# Fitting an antibody Fv to the bacterial protein RAS2_25690

The site on the UPF0235 protein RAS2_25690 poses a problem of mixed chemistry. Nonpolar side chains lie beside exposed backbone groups and charges of both signs, so a binder must cover the greasy surface while compensating polar groups for the water they lose.

Target sequence: MSASTPNPFSRCCLPTPQGVEIKVKVVPGASRSQIAGALGDALKVQVTAPPEKGKANEAVIALLAAKFQLPRSDISLIAGATSPRKTFLVRGISLEVIVSALASS

Starting Fv: VH: EVTLKESGPALVKPTQTLTLTCTFSGFSLSTPAVVVGWIRQPPGKALEWLANILWNDMKSYNPSLKNRLTISKDTSKNQVVLTMTNMDPVDTATYYCARLVYNFYGVWGQGTMVTVSS VL: DIQMTQSPSSLSASVGDRVTITCLASEDINSYLAWYQQKPGKAPKLLIYAASSLQSGVPSRFSGSGSGTDYTLTISSLQPEDFATYYCQQSLSSPYTFGGGTKVEIK

Modelled complex:
């Protein structure tokens, strides 16, 4: 199915009063930590950390913070704490910043 | 309180280069995720986005003007500078700088009118 | 480039009227839309961001709605101070384009 696709990350992101909410599909226990690109309406994120006791969540926060060059305190998990499909709020950031960072691999 | 103020010449001759400075207070471009942009408005016409500069020095330009625009920042002076080459009478407009808030331009300077004529 | 088509270009209304202004994007902008108010000789003022979120200090008679390509600004009961030109802007992708504006005049 061929469709005119706008910005590949636009469906992963929702603007809010506090910043941008990013939908993430987390793959814990992976061989390496990386942002693997857009997967439908979610950003696929692989982390080496295990899923237990919030370790994968903290690993995703660290990865996003490094990618966007933001302090970890500007990124919080707002939904899906025990689910592979999670939503993270990135405060004070625009879609332009997110897209630029993600496009630069 | 966040404020921005534009400064530069009120009159520019055709072909000359325009340099505008945005001086701001109440925030820093060293703060992560901060974005400052430039927007212009010809008299009686709609707003036109020109350029953004991000805290990490990433830049974006309106592609219709990209070969004429340069944006830069001086974080120690709380300034952003826009340079626009080869000015033409159609570039006569009020030029605004603004800070991005909640993904949109939430705080604007008062604007500076630039007239391009011989 | 994402084009923003605003309608009407102007309107006249009485104090107390319900006013609606529409903005049509040439492609899905996923609620990356703002509404600005501009009075003569003044800088634009952000009213609505993220399509429907009310900016702090903006009266509750202003509201935004819509999704995809179709967005609406509503003033539920027009006041004399609402005399202005209104602009939409998309922020999904550069160039971050504005609508052509809607001038609201009191009858």
């Amino acid at each position: 199915m061929s469709a005119s696709t706008p910005n590949p990350f636009s469906r992963c992101c929702l603007p809010t009063p506090q910043g941008v909410e990013i939908k993430v599909k987390v793959v814990p226990g992976a061989s390496r930590s990386q942002i693997a690109g857009a997967l439908g309406d979610a950003l696929k994120v692989q982390v080496t950390a295990p899923p237990e006791k919030g370790k994968a969540n903290e690993a995703v926060i660290a990865l996003l913070a490094a990618k966007f060059q933001l302090p970890r305190s500007d990124i919080s998990l707002i939904a899906g704490a025990t689910s592979p499909r999670k939503t993270f709020l990135v405060r004070g950031i625009s879609l332009e910043v997110i897209v630029s960072a993600l496009a630069s691999s | 309180e966040v404020t921005l103020k534009e400064s530069g010449p009120a009159l520019v001759k055709p072909t000359q280069t325009l340099t505008l400075t945005c001086t701001f207070s109440g925030f820093s471009l060293s703060t992560p995720a901060v974005v400052v942009g430039w927007i212009r408005q010809p008299p009686g016409k709609a707003l036109e986005w020109l350029a953004n500069i991000l805290w990490n020095d990433m830049k974006s330009y309106n592609p219709s003007l990209k070969n004429r625009l340069t944006i830069s920042k001086d974080t120690s002076k709380n300034q952003v500078v826009l340079t626009m080459t080869n000015m033409d009478p159609v570039d006569t407009a009020t030029y605004y700088c603004a800070r991005l808030v909640y993904n949109f331009y939430g705080v604007w300077g008062q604007g500076t009118m630039v007239t391009v004529s011989s | 480039d994402i084009q923003m088509t605003q309608s009407p270009s102007s309107l006249s209304a009485s104090v107390g009227d319900r006013v609606t202004i529409t903005c049509l994007a040439s492609e899905d902008i996923n609620s990356y839309l703002a509404w600005y108010q501009q009075k003569p000789g003044k800088a634009p003022k952000l009213l609505i961001y993220a399509a429907s979120s009310l900016q702090s200090g903006v009266p509750s008679r202003f509201s935004g709605s819509g999704s995809g390509t179709d967005y609406t600004l509503t003033i539920s009961s027009l006041q004399p101070e609402d005399f202005a030109t209104y602009y939409c802007q998309q922020s999904l992708s550069s160039p971050y384009t504005f609508g052509g504006g809607t001038k609201v005049e009191i009858k």

All structures and binding effects described here are computed, not measured. HC and LC mark the binder's heavy and light chains, and numbering runs sequentially along each chain rather than following an antibody scheme.

## 1. HC A33E

Predicted affinity falls with HC A33E. In the starting design, this CDR-H1 alanine rests against target Ile93. The mutant cannot be placed reliably on the target, so its contacts are unknown, but a larger, charged side chain probably suits this nonpolar neighbor poorly.

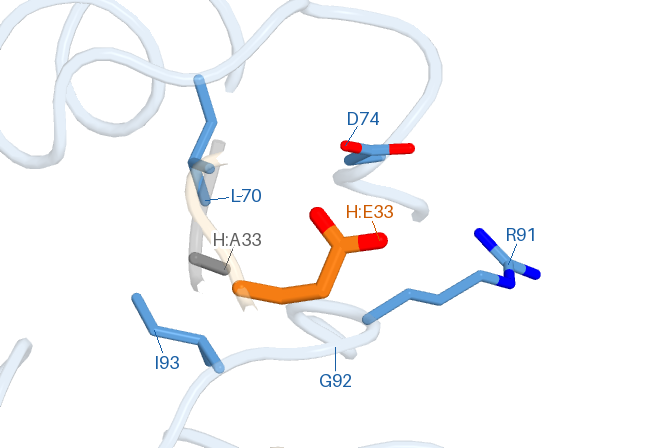
HC A33E is laid onto the earlier pose near target Arg91, Gly92 and Ile93, with the old side chain gray, the new one orange and target residues blue. In every panel, a dashed line is a polar contact in that particular model; a bond that most other predictions lack is treated as absent in the text.

## 2. HC Y102K

The HC Y102K mutant scores below the starting design. The CDR-H3 tyrosine lies against target Gln18, whereas the lysine version has no dependable binding geometry. Losing the ring's flat packing surface may be the cost in this setting.

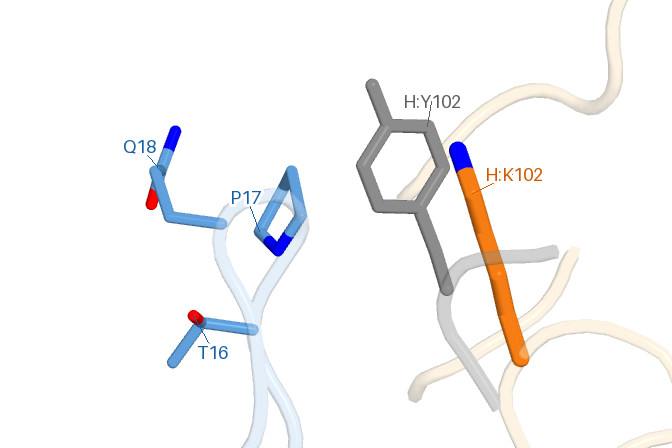
HC Y102K is shown with target Thr16, Pro17 and Gln18.

## 3. LC N30Q

LC N30Q is predicted to impair binding relative to the start. The CDR-L1 asparagine forms a hydrogen bond with the backbone of target Cys13. Glutamine keeps the amide but adds a methylene, which could spoil that geometry, although the mutant's placement is too uncertain to tell.

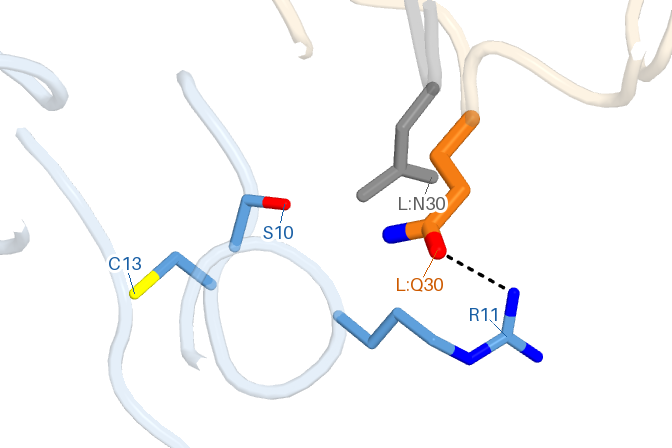
LC N30Q appears beside target Ser10, Arg11 and Cys13.

## 4. LC S91Q

In the starting design, LC S91Q is computed to be unfavorable. The CDR-L3 serine only grazes target Leu95, and the mutant yields no trustworthy arrangement. The contacts do not explain the decline.

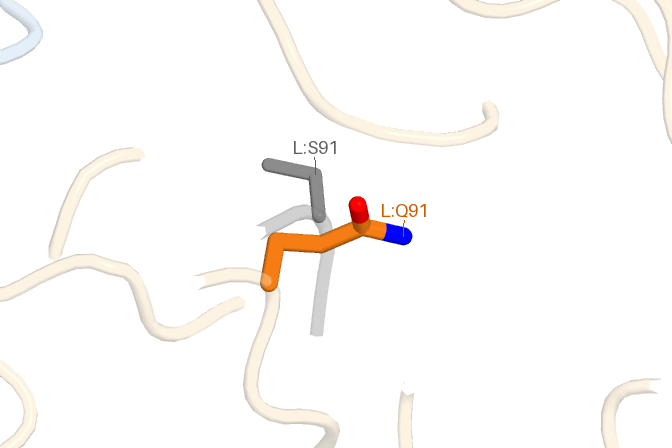
LC S91Q is shown with no target residue close enough to draw.

## 5. HC N52Y

HC N52Y is expected to hurt, leaving the start as the best design so far. The CDR-H2 asparagine sits against target Glu96 and hydrogen-bonds to it. A bulky tyrosine may be unable to reproduce this short polar link, though no reliable model of the mutant complex is available to check.

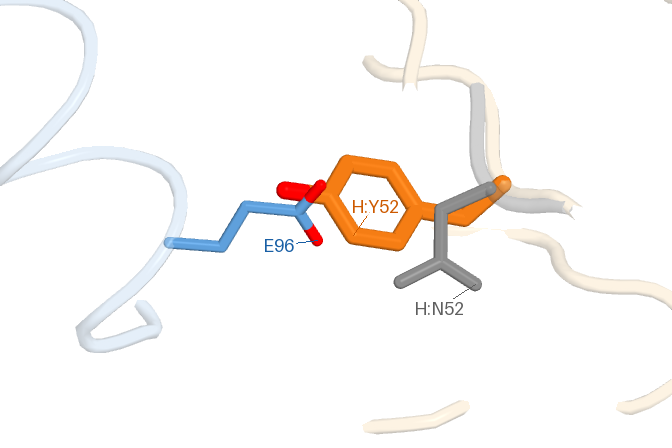
HC N52Y is laid onto the earlier pose beside target Glu96.

## 6. LC Y32W + Y96K

With LC Y32W + Y96K, predicted affinity rises sharply, and both substitutions are carried forward. In CDR-L1, Tyr32 hydrogen-bonds to the backbone of target Cys13 and contacts target Cys13, Pro15 and Leu95. Tryptophan preserves all of this and also reaches target Leu14 and Val20, plausibly because its larger ring covers more nonpolar surface while still offering a hydrogen-bond donor.

In CDR-L3, Tyr96 leans on target Glu96; lysine makes only slight contact but brings a complementary charge. Elsewhere, target Arg11 gains a salt bridge with LC Glu27 and a backbone hydrogen bond with LC Asp28. LC Ser31 meets target Pro15, while HC Trp55 leaves target Gln69. Because the substitutions arrive together, neither can take the credit alone.

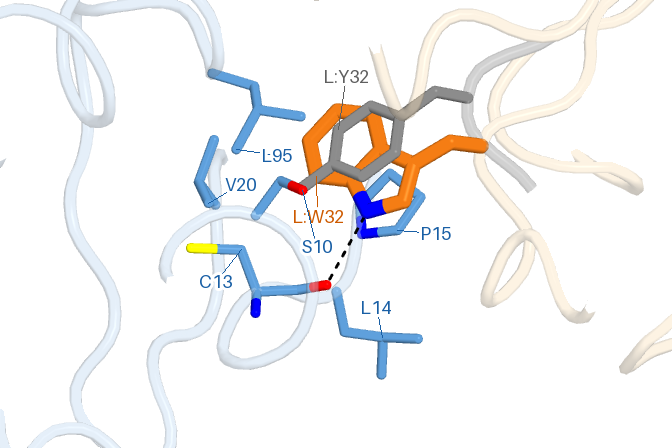
LC Y32W is shown among target Ser10, Cys13, Leu14, Pro15, Val20 and Leu95.

## 7. HC Y102K

Made in this new background, HC Y102K is predicted to improve binding and is kept. Tyrosine and lysine alike merely brush target Pro17, and HC Trp55 loses a contact with target Val97, so the contacts offer no clear cause. The tyrosine here no longer has the packing against target Gln18 that it has in the starting design, which may make it cheaper to replace.

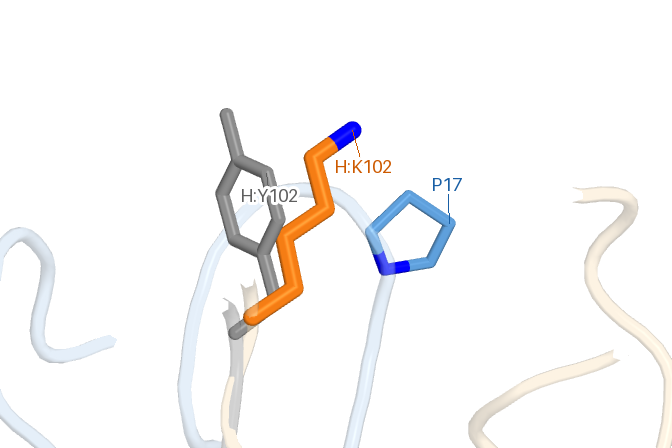
HC Y102K appears next to target Pro17.

## 8. HC N103Y

HC N103Y scores about level with the best design so far and is not adopted. The CDR-H3 asparagine contacts target Ser94 and hydrogen-bonds to the backbone of target Leu95. Tyrosine spreads across target Pro15, Gly19, Val20, Ile93 and Ser94, bonding instead to the backbone of target Thr16 and Gly19. HC Trp55 also regains target Val97. The added contacts may simply offset the loss of the original hydrogen bond.

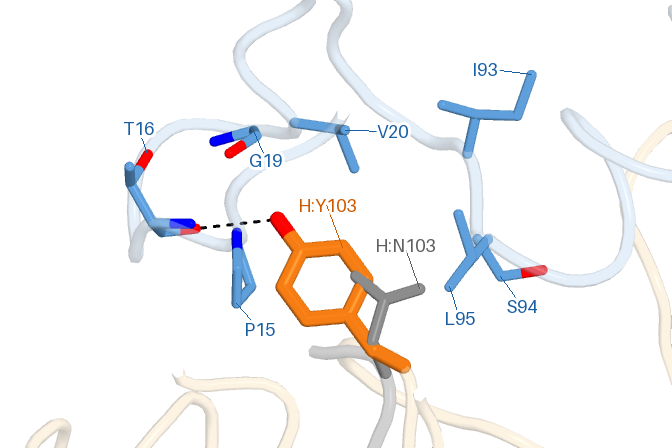
HC N103Y is shown with target Pro15, Thr16, Gly19, Val20, Ile93, Ser94 and Leu95.

## 9. LC W32M + A50V

Predicted affinity falls steeply for LC W32M + A50V. Methionine touches only target Pro15 and Thr16, giving up tryptophan's broad coverage and its bond to the target Cys13 backbone. In CDR-L2, valine meets target Pro17 where alanine meets target Pro15. The whole binder shifts: LC Asn30 moves its hydrogen bond to the target Pro15 backbone, and the links to target Arg11 disappear. Loss of the ring is a plausible cause, but valine's share cannot be separated.

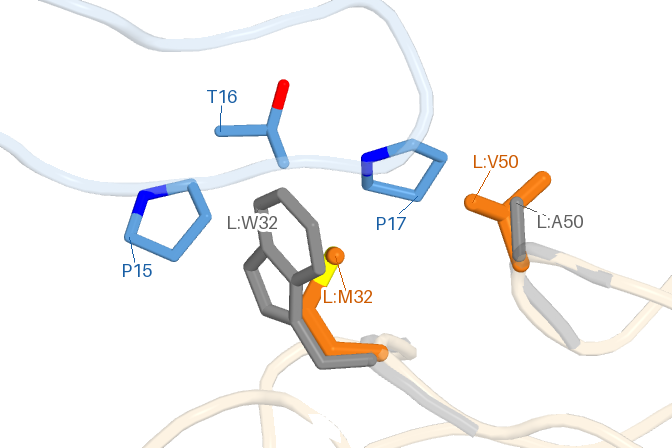
LC W32M + A50V is shown near target Pro15, Thr16 and Pro17, with the old binder laid onto the new pose.

## 10. HC N103V

The HC N103V mutant scores below the best design so far. Valine contacts target Ser94 and Leu95, and HC Trp55 again reaches target Val97, but the hydrogen bond to the target Leu95 backbone is gone. Asparagine and tyrosine both bond to the target backbone and fare similarly, which suggests that this position benefits from a polar group.

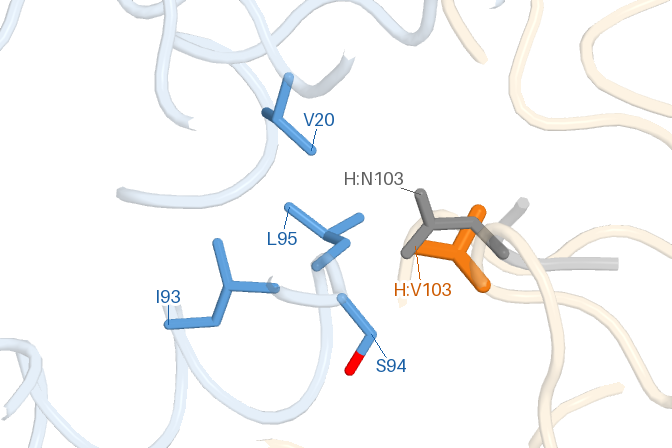
HC N103V appears with target Val20, Ile93, Ser94 and Leu95.

## 11. LC E27K + S31K

LC E27K + S31K, a pair in CDR-L1, is computed to be unfavorable. LC Glu27 forms a salt bridge with target Arg11, whereas lysine there finds no lasting partner. LC Lys31 retains serine's contact with target Pro15 and adds target Leu14. Reversing a charge beside arginine is the likelier liability, though neither substitution is tested alone.

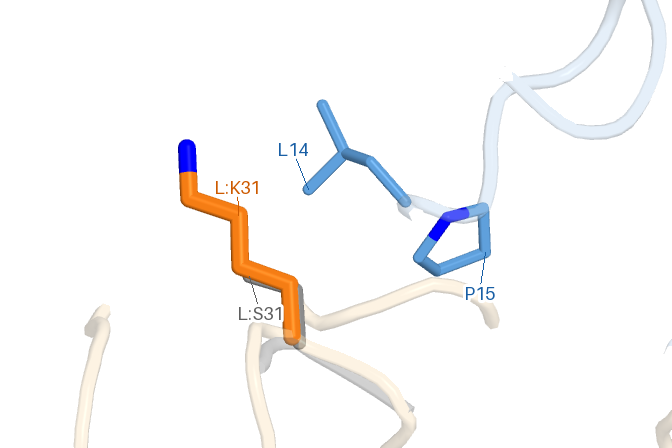
LC S31K is shown beside target Leu14 and Pro15.

## 12. LC D28Y + L92W

LC D28Y + L92W is expected to hurt badly. Before the change, Asp28 in CDR-L1 makes a backbone hydrogen bond with target Arg11, and Leu92 in CDR-L3 rests on target Ser10. The mutant cannot be positioned with confidence. Large rings may crowd this edge of the site, and removing a negative charge near the arginine may add to the penalty.

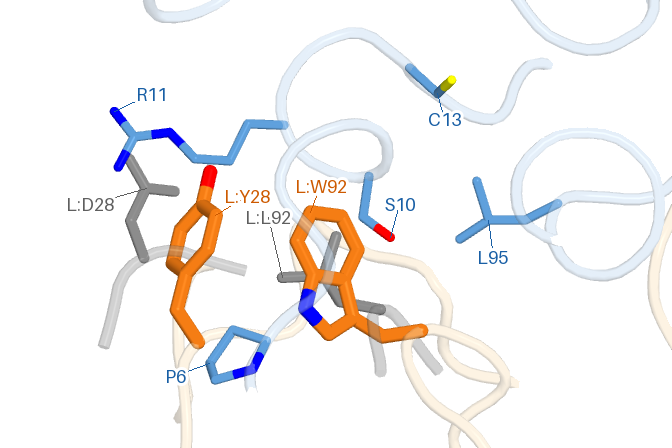
LC D28Y + L92W is shown with target Pro6, Ser10, Arg11, Cys13 and Leu95.

## 13. LC S91Q

Applied to the best design so far, from mutant 7, LC S91Q is expected to help and is retained. Glutamine, like serine, scarcely reaches target Leu95. The differences lie elsewhere: HC Phe104 settles against target Pro15, while HC Ser60 loses its hydrogen bond to target Glu96. The effect may be indirect, through an adjustment of neighboring loops. The opposite result in mutant 4 indicates that it depends on the surrounding sequence.

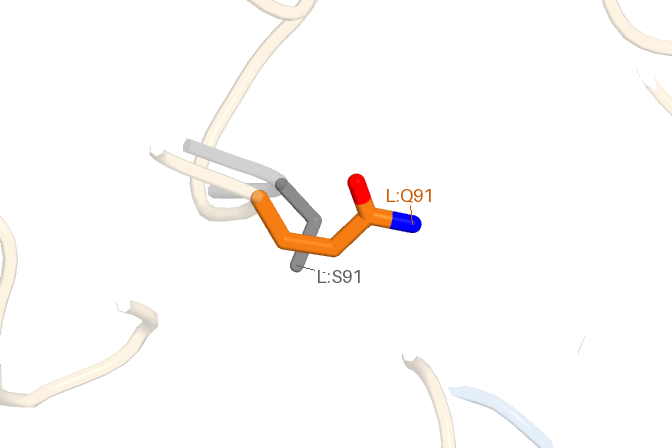
LC S91Q appears without target residues, none being near enough to draw.

## 14. LC W32L

LC W32L is predicted to impair binding severely. Leucine contacts target Pro15, Thr16 and Pro17, abandoning tryptophan's hold on target Cys13, Leu14, Val20 and Leu95. The binder shifts, breaking the hydrogen bonds of HC Asn52 and HC Asn103 and separating HC Phe104 from target Pro15. This single substitution isolates the position's importance. Read alongside the tyrosine and methionine variants, it suggests that hydrophobicity is insufficient without a broad ring that can also donate a hydrogen bond.

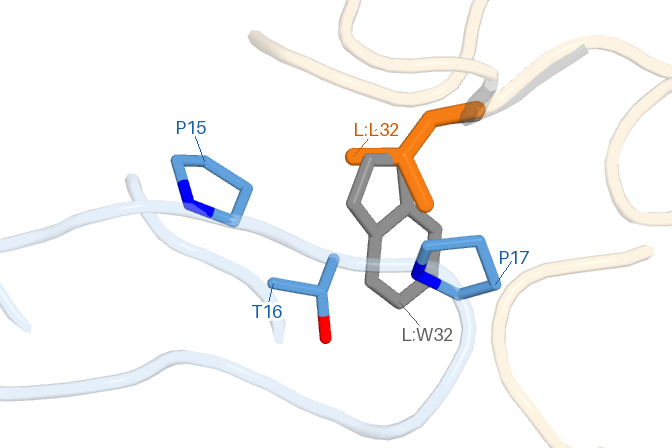
LC W32L is shown near target Pro15, Thr16 and Pro17, with the old binder laid onto the new pose.

## 15. HC K102I

With HC K102I, predicted affinity falls, so lysine stays. Lysine skims target Pro17, and isoleucine is just as loosely associated with target Ser94. HC Asn52 and HC Leu54 gain packing against target Glu96 and Val97, respectively, so the contacts leave the decline unexplained. A flexible, charged side chain may suit this peripheral position better than a branched, nonpolar one in this background.

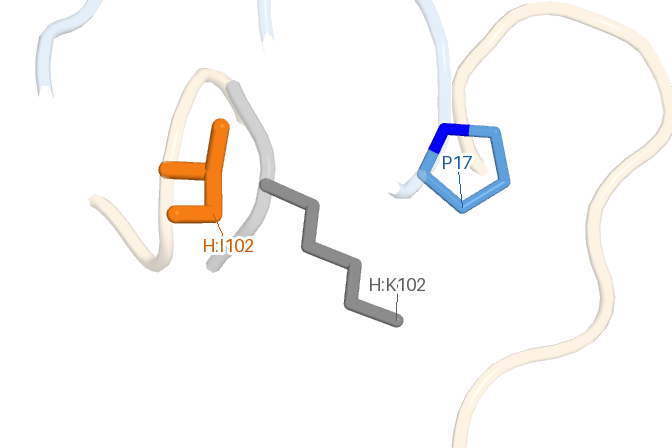
HC K102I appears beside target Pro17.

## What this target wants from a binder

The best design overall is mutant 13, which carries HC Y102K and LC Y32W + S91Q + Y96K. It scores far above the start, and its interface is predicted with confidence.

Final Fv: VH: EVTLKESGPALVKPTQTLTLTCTFSGFSLSTPAVVVGWIRQPPGKALEWLANILWNDMKSYNPSLKNRLTISKDTSKNQVVLTMTNMDPVDTATYYCARLVKNFYGVWGQGTMVTVSS VL: DIQMTQSPSSLSASVGDRVTITCLASEDINSWLAWYQQKPGKAPKLLIYAASSLQSGVPSRFSGSGSGTDYTLTISSLQPEDFATYYCQQQLSSPKTFGGGTKVEIK

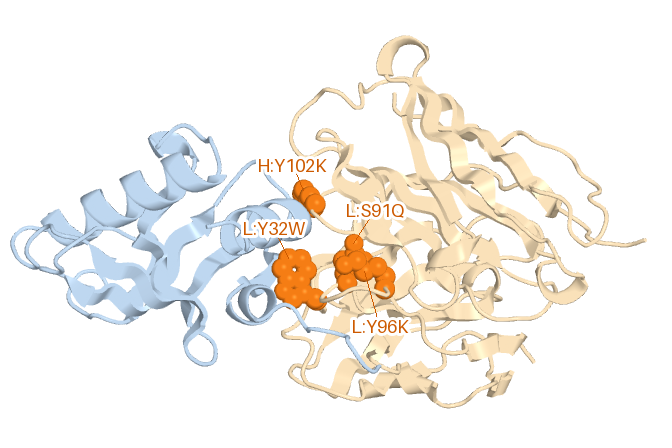
The final complex shows the target in pale blue, the binder in pale orange and the side chains that differ from the start as orange spheres.

The predictions favor tryptophan at LC 32, covering the nonpolar patch around target Pro15, Val20 and Leu95 while bonding to the target Cys13 backbone. Around it, they favor short amides at LC 30 for that same backbone and at HC 52 for target Glu96. HC 103 does best with a side chain that hydrogen-bonds to the target backbone, either asparagine or tyrosine, and alanine is preferred to glutamate at HC 33, beside target Ile93. Complementary charges complete the final model, with salt bridges from LC Glu27 to target Arg11 and from LC Lys96 to target Glu96.

The predictions argue against aliphatic replacements at LC 32, larger side chains at LC 30 or HC 52, and branched nonpolar residues at HC 102 or 103. They also disfavor the paired lysines at LC 27 and 31 and the paired aromatics at LC 28 and 92. HC Lys102 and LC Gln91 are favored only after other substitutions are in place, so peripheral positions are worth revisiting whenever the center of the interface changes.